Interviewer: The target is bacterioferritin from Pseudomonadota: MLDISTKQKGVPAMQGDQKVIEYLNRGLKMELTAINQYFLHSRLAYDWGYDVLGAKEYEESIDEMRHADEFMQRILFLGGLPNLQELEKLNIGENVREMFQADLAGEQASLELYREAAAYCDSVRDYASRELFIKLIGDEEGHADWLETQLELMDQLGEANYLQTLVGGASEGE

The starting minibinder is: SRTVSLEEFADFMRPFLGPFDPDIDEDIADMLDEIDEELGDDNGGTLTEDEFVKYSQKLMQRVAAKQ

Co-folded model of the target and the binder:
């Protein structure tokens, strides 16, 4: 008798489009990669004495944790299975310029993916998933813009002058 | 210089994976024991970048296996 199956209780009302779920999992992979990369960059920045940068990279890692959580929640809502097992290759900079370049490249890759995913979600009328990708595009554009600005400032001011802005001051030692 | 302490690893992974693993405290403790066993006392209580990636992936895989 199948009507006593506890596994059948509360059958999910939502069965999402499988390619949308694949896009959400590809997005999750990008976010998991960013979480780890920004955390390691935060530790490196602190080790180098750039406490301002260390704090910034840590905040960015926490922001990407929020993005990963949103992807996981959406995947589960659609009846999919979040893939927590895969990362892209982490790109860890040997200096501040390389760190910004690596972070920017990752942001640009995420933006390309999320724009493609949003278009697909629209084509299958999954508007809630589309809006999630659009929200994240906005957040990632902001971070990419900040990174581009830092690289430009480094070129304009000269590296030594720019790096002084990343060192913690007396107020951090209070 | 390019290392992460075991405490920092645990403090980073807990809020990350805790929502998906009601046993996260036990799983982290088990992972820390495994790290100590595989790397030995010579690691100085720290992980290199490669080791951080390796063990964070192992922990994520264990949490995923419970889903």

Designer: All structures and binding outcomes here are computed predictions, not laboratory measurements.

Interviewer: What happens with E49A, F52M and V53I, in the binder's third helix?

Designer: This mutant ranks worse than its parent, the starting design. It gives up a charge and an aromatic ring, but neither design docks reliably, so contacts cannot explain the drop.

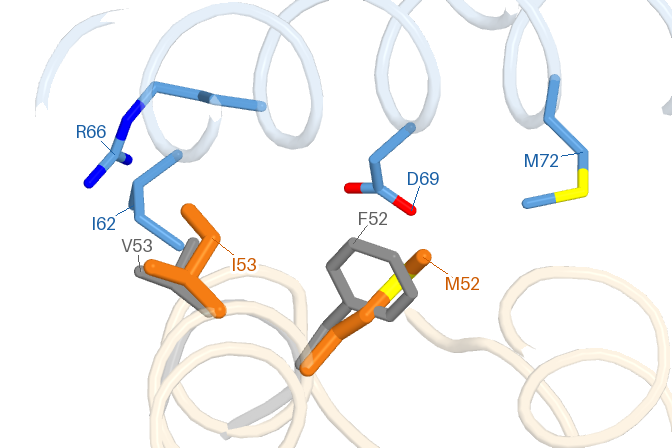
F52M and V53I near target Ile62, Asp69 and Met72, with the old binder laid onto the new pose, old side chains gray, new ones orange and target residues blue. Each close-up shows one of several predicted models, with close polar atoms joined by dashes; the text goes by what most predictions agree on, which may be fewer bonds.

Interviewer: And F52T, V53M and Q57W on that helix?

Designer: That scores below the parent. One ring disappears at 52 and another appears at 57, while the binder's placement stays uncertain.

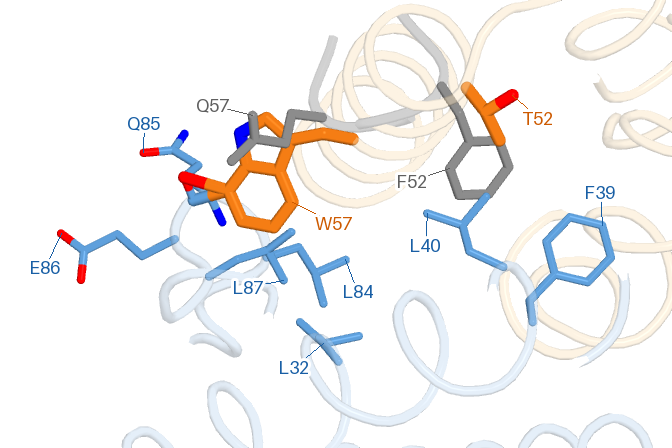
Q57W and F52T with target Phe39, Leu40 and Leu87.

Interviewer: What about V4T in the opening loop, with E49S and M60F?

Designer: It also ranks worse. Two small hydroxyl side chains and a rigid ring replacing flexible methionine yield no dependable binding mode.

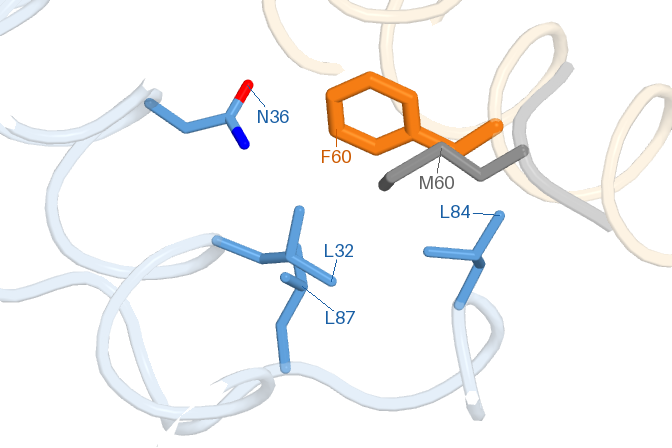
M60F with target Leu32, Asn36 and Leu84.

Interviewer: E8W in the first helix and A64I in the third?

Designer: The pair scores below the parent. Both add hydrophobic bulk without settling where the binder sits.

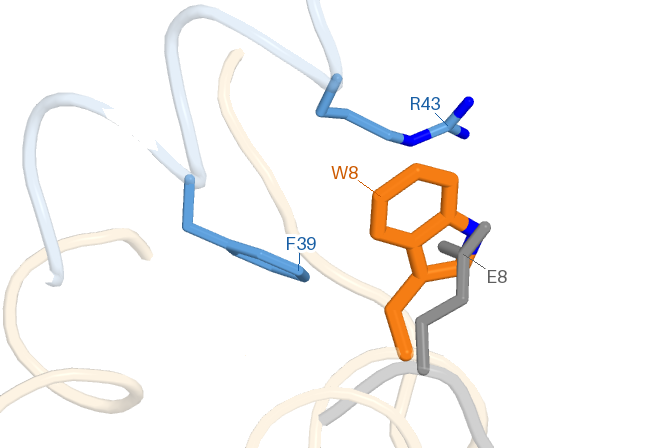
E8W with target Phe39 and Arg43.

Interviewer: How do Q57Y and M60V fare?

Designer: They rank worse. An amide becomes aromatic and methionine becomes short and branched, with no trustworthy contacts to interpret.

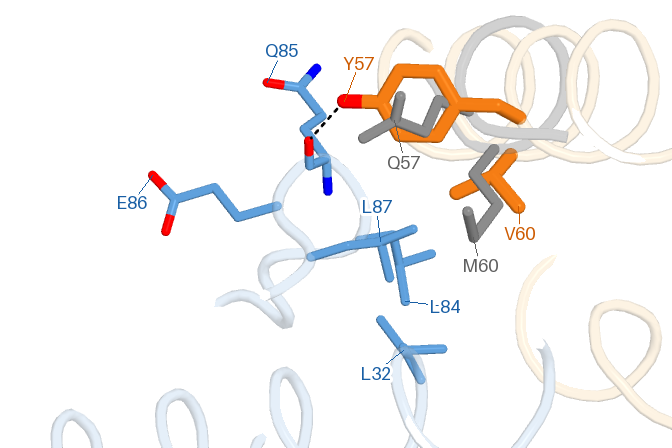
Q57Y and M60V with target Leu32, Leu84 and Leu87.

Interviewer: What about R2K, F16Y and F52V?

Designer: This mutant is roughly level with the parent, which stays. It keeps a positive charge, adds a hydroxyl and removes a ring, leaving the docking unresolved.

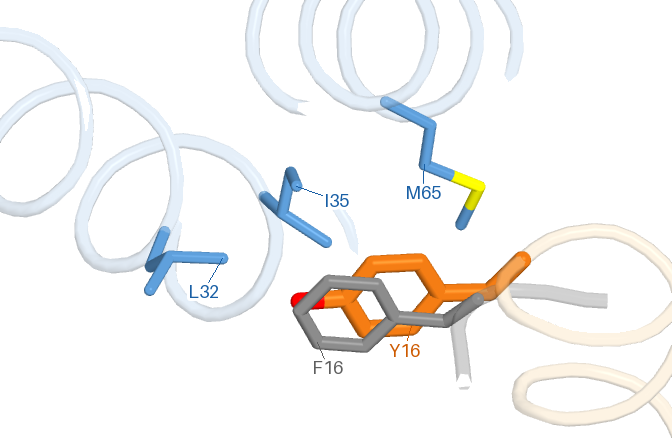
F16Y with target Leu32, Ile35 and Met65.

Interviewer: And E8T, F12Y and F20I along the first helix?

Designer: They score below the parent. An acid is lost, one ring becomes more polar and another goes, but the complex is too uncertain to say which matters.

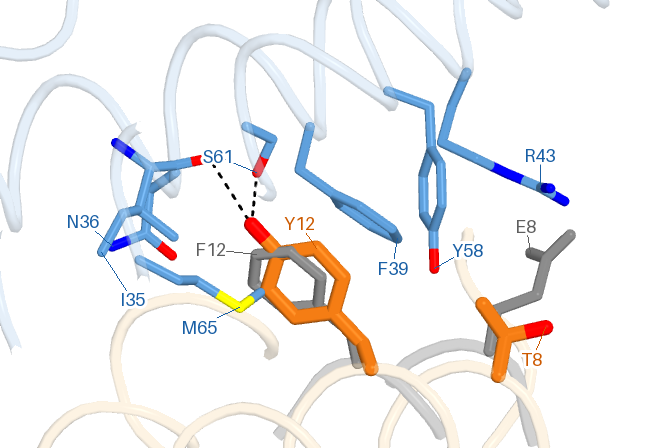
F12Y and E8T with target Phe39, Arg43 and Met65.

Interviewer: What does S56K do alongside M60V?

Designer: The combination ranks worse, again without a clear placement. Both mutants containing M60V fall short, though neither isolates it.

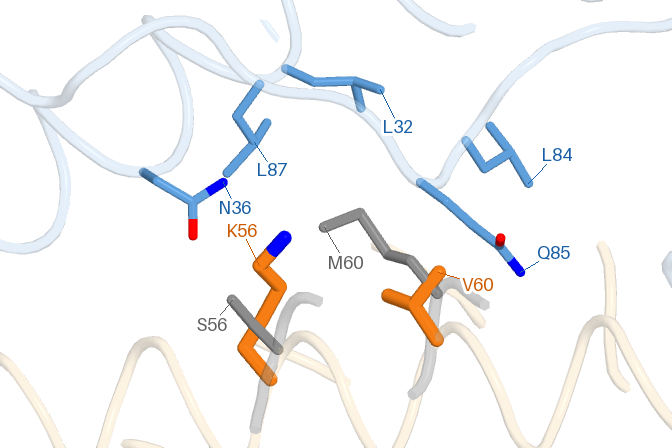
M60V and S56K with target Leu32, Asn36 and Leu84.

Interviewer: What about F20W in the first helix and Q61R in the third?

Designer: This ranks far better and becomes the parent. A credible interface now appears. Binder Trp20 lies against target Leu32, Ala68, Asp69, Met72 and Leu84, and hydrogen bonds to that aspartate. Binder Arg61 rests on target Gln85 and hydrogen bonds to its backbone. Tryptophan plausibly suits this greasy patch with an acidic edge because, unlike phenylalanine, its ring can donate a hydrogen bond. Either edit, or both, could drive the gain.

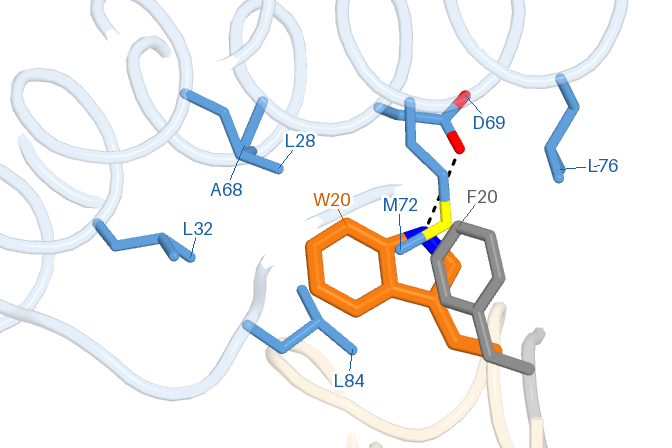
F20W with target Leu32, Asp69, Met72 and Leu84.

Interviewer: On that parent, how do E49F, F52V and S56N do?

Designer: They score above it, and all carry forward. Binder Glu49 only grazes target Leu44 and Ile92, whereas Phe49 nestles against both and Leu40, probably a better match for those nonpolar side chains. Shrinking binder Phe52 to valine keeps target Leu40 but gives up Asn36 and Phe39, and binder Val4 now meets the latter. At binder position 56, asparagine preserves serine's hydrogen bond to target Asn36.

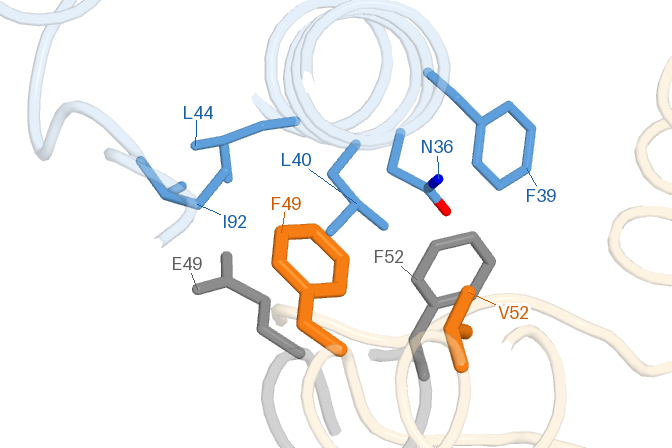
F52V and E49F with target Phe39, Leu40, Leu44 and Ile92.

Interviewer: And N56E, Q57L and A64V, all in the third helix?

Designer: The mutant ranks better and takes over as parent. Binder Glu56 still hydrogen bonds to target Asn36. Leucine at 57 keeps glutamine's contact with target Leu87 and adds Glu86, while valine at 64, like alanine, touches target Leu84. More nonpolar surface facing this leucine-rich loop may help.

The fit shifts elsewhere too. Binder Phe16, Val53 and Met60 gain target Ala68, Leu87 and Met72, respectively, while binder Phe12 loses target Asn36 and binder Val52 loses target Leu40.

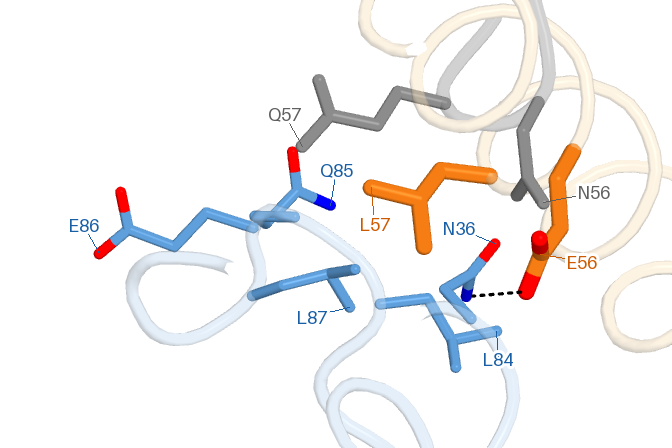
Q57L and N56E with target Asn36, Glu86 and Leu87.

Interviewer: What happens with V4E and F12W?

Designer: They score far below the parent. Binder Val4 leans on target Phe39, but glutamate there finds no lasting partner. Binder Trp12 retains phenylalanine's contacts with target Ile35, Phe39 and Met65, adding Tyr58 and a hydrogen bond to Ser61. Binder Leu57 loses target Glu86. So extra contacts at one site guarantee nothing: the lost hydrophobic contact may outweigh them, or the larger ring may disturb the fit.

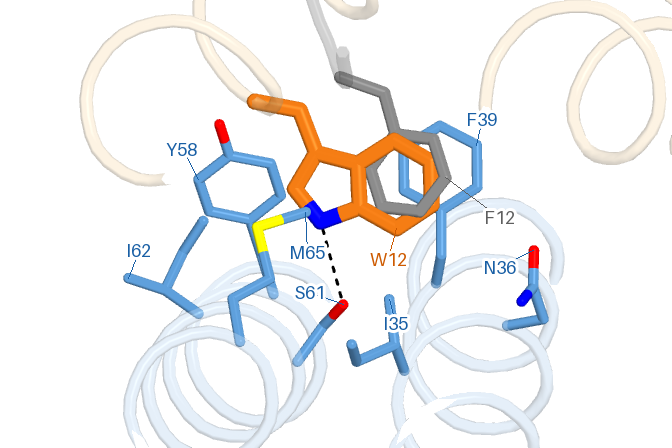
F12W with target Phe39, Tyr58, Ser61 and Met65.

Interviewer: How about F12T, F16L and W20M?

Designer: That ranks far worse. In the parent, binder Phe12 covers target Ile35, Phe39 and Met65, and binder Phe16 covers target Leu32, Ile35, Met65 and Ala68. Each replacement keeps only Met65. Binder Trp20 by now spans target Asp69, Met72, Gln73 and Leu76, but methionine keeps only Met72 and loses the hydrogen bond. Binder Pro15 picks up target Met65, while binder Phe49 loses target Ile92. The smaller side chains seem unable to cover what the rings do.

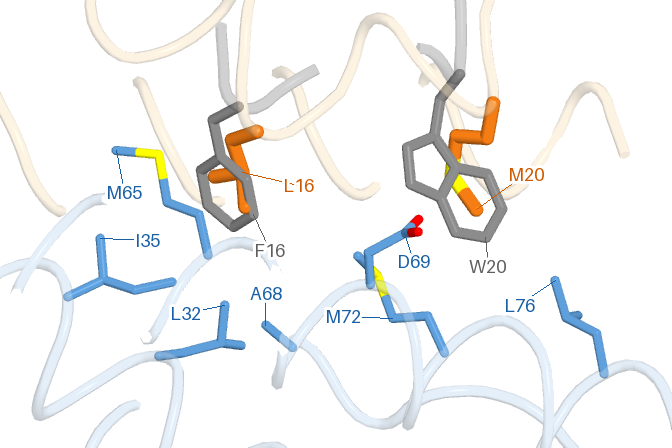
F16L and W20M with target Leu32, Met65, Asp69 and Met72.

Interviewer: And F12I, F49L and V53R?

Designer: This mutant lands far below the parent, and its docking is no longer reliable. It removes rings from two hydrophobic patches and puts a long, charged side chain where binder Val53 meets target Asn36 and Leu87. Any of these could be responsible.

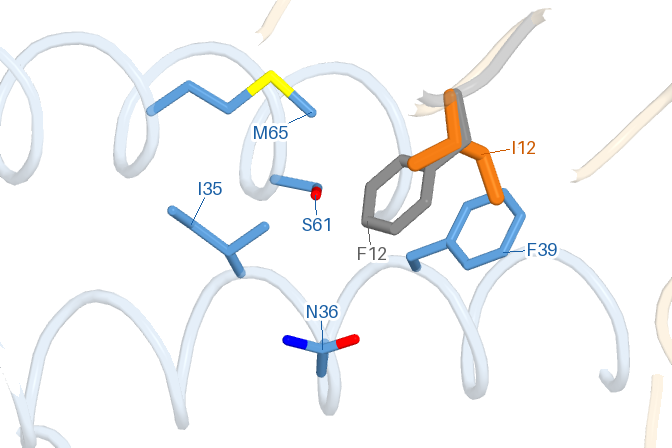
F12I, with the mutant laid onto the parent's pose, near target Ile35, Phe39 and Met65.

Interviewer: What about R2M, F12L and V53F?

Designer: They rank far worse. Binder position 2 only brushes the target either way. Leucine at 12 keeps target Phe39 and Met65 but misses Ile35. Phenylalanine at 53 keeps target Leu87 and trades Asn36 for Leu90. Target Met72 gains binder Phe16 but loses Met60, and binder Phe49 and Leu57 part from target Ile92 and Glu86, respectively. Less bulk on one helix and more on the other may shift the binder.

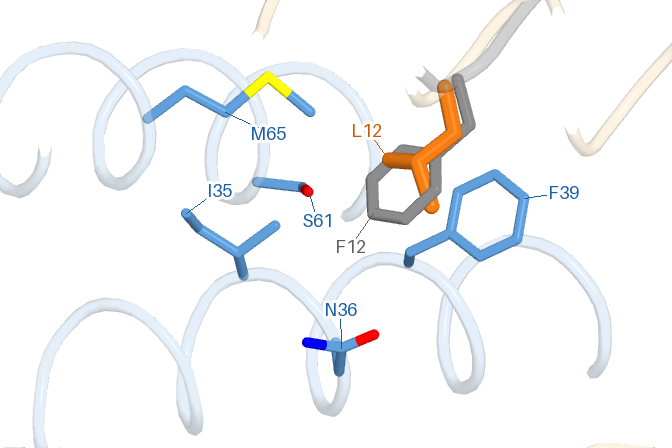
F12L with target Ile35, Phe39 and Met65.

Interviewer: And S1W, F49Y and E56H?

Designer: These score far below the parent. Binder Ser1's backbone hydrogen bond to target Asp47 disappears, and tryptophan makes no consistent contact in return. Binder Tyr49 keeps target Leu40 and Ile92 but loses Leu44. Binder His56 touches target Asn36 without the hydrogen bond. Binder Phe16 and Val53 gain target Met72 and Leu90, respectively, yet the missing hydrogen bonds or a hydroxyl beside a nonpolar patch may cost more.

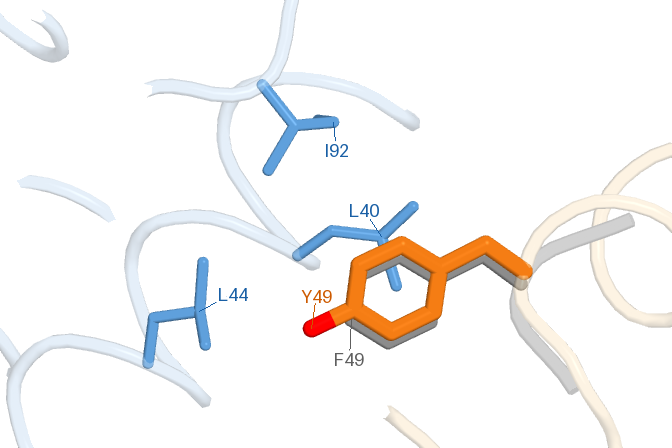
F49Y with target Leu40, Leu44 and Ile92.

Interviewer: Which design ranks best overall?

Designer: The one carrying F20W, E49F, F52V, S56E (by way of asparagine), Q57L, Q61R and A64V. It ranks far better than the start, with a confidently predicted interface.

Its sequence is: SRTVSLEEFADFMRPFLGPWDPDIDEDIADMLDEIDEELGDDNGGTLTFDEVVKYELKLMRRVVAKQ

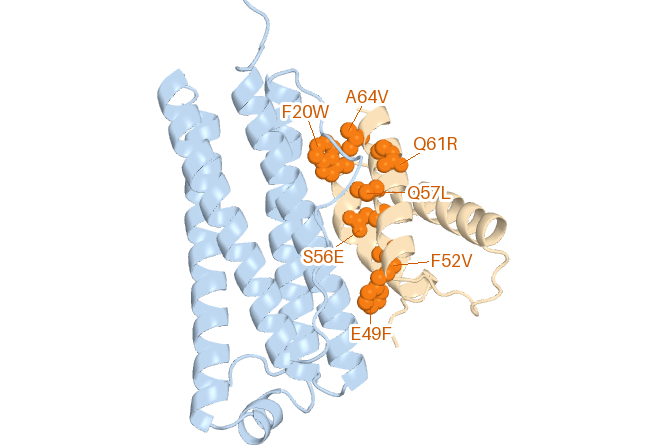
The whole final complex, with the target pale blue, the binder pale orange and side chains that differ from the start as orange spheres.

Interviewer: What does this target want from a binder?

Designer: The predictions favor a row of aromatics on the binder's first helix: Phe12 and Phe16 over the patch around target Ile35 and Met65, and Trp20 against target Met72, hydrogen bonding to Asp69. On the third helix, they favor Phe49 against target Leu40, Leu44 and Ile92, with nonpolar binder Val53, Leu57, Met60 and Val64 along target Leu84 and Leu87. Binder Val4 helps cover target Phe39.

Polar links complete the modelled interface: binder Glu56 to target Asn36, binder Arg61 now to the backbone of target Leu84, binder Ser1's backbone to target Asp47, and a salt bridge from binder Glu8 to target Arg43.

Because the edits come in groups, single-position preferences are inferences. Still, the predictions disfavor combinations that shrink the aromatic row, replace binder Phe12 or Phe49, put charge at 4 or 53, or sacrifice the hydrogen bonds at 1 and 56.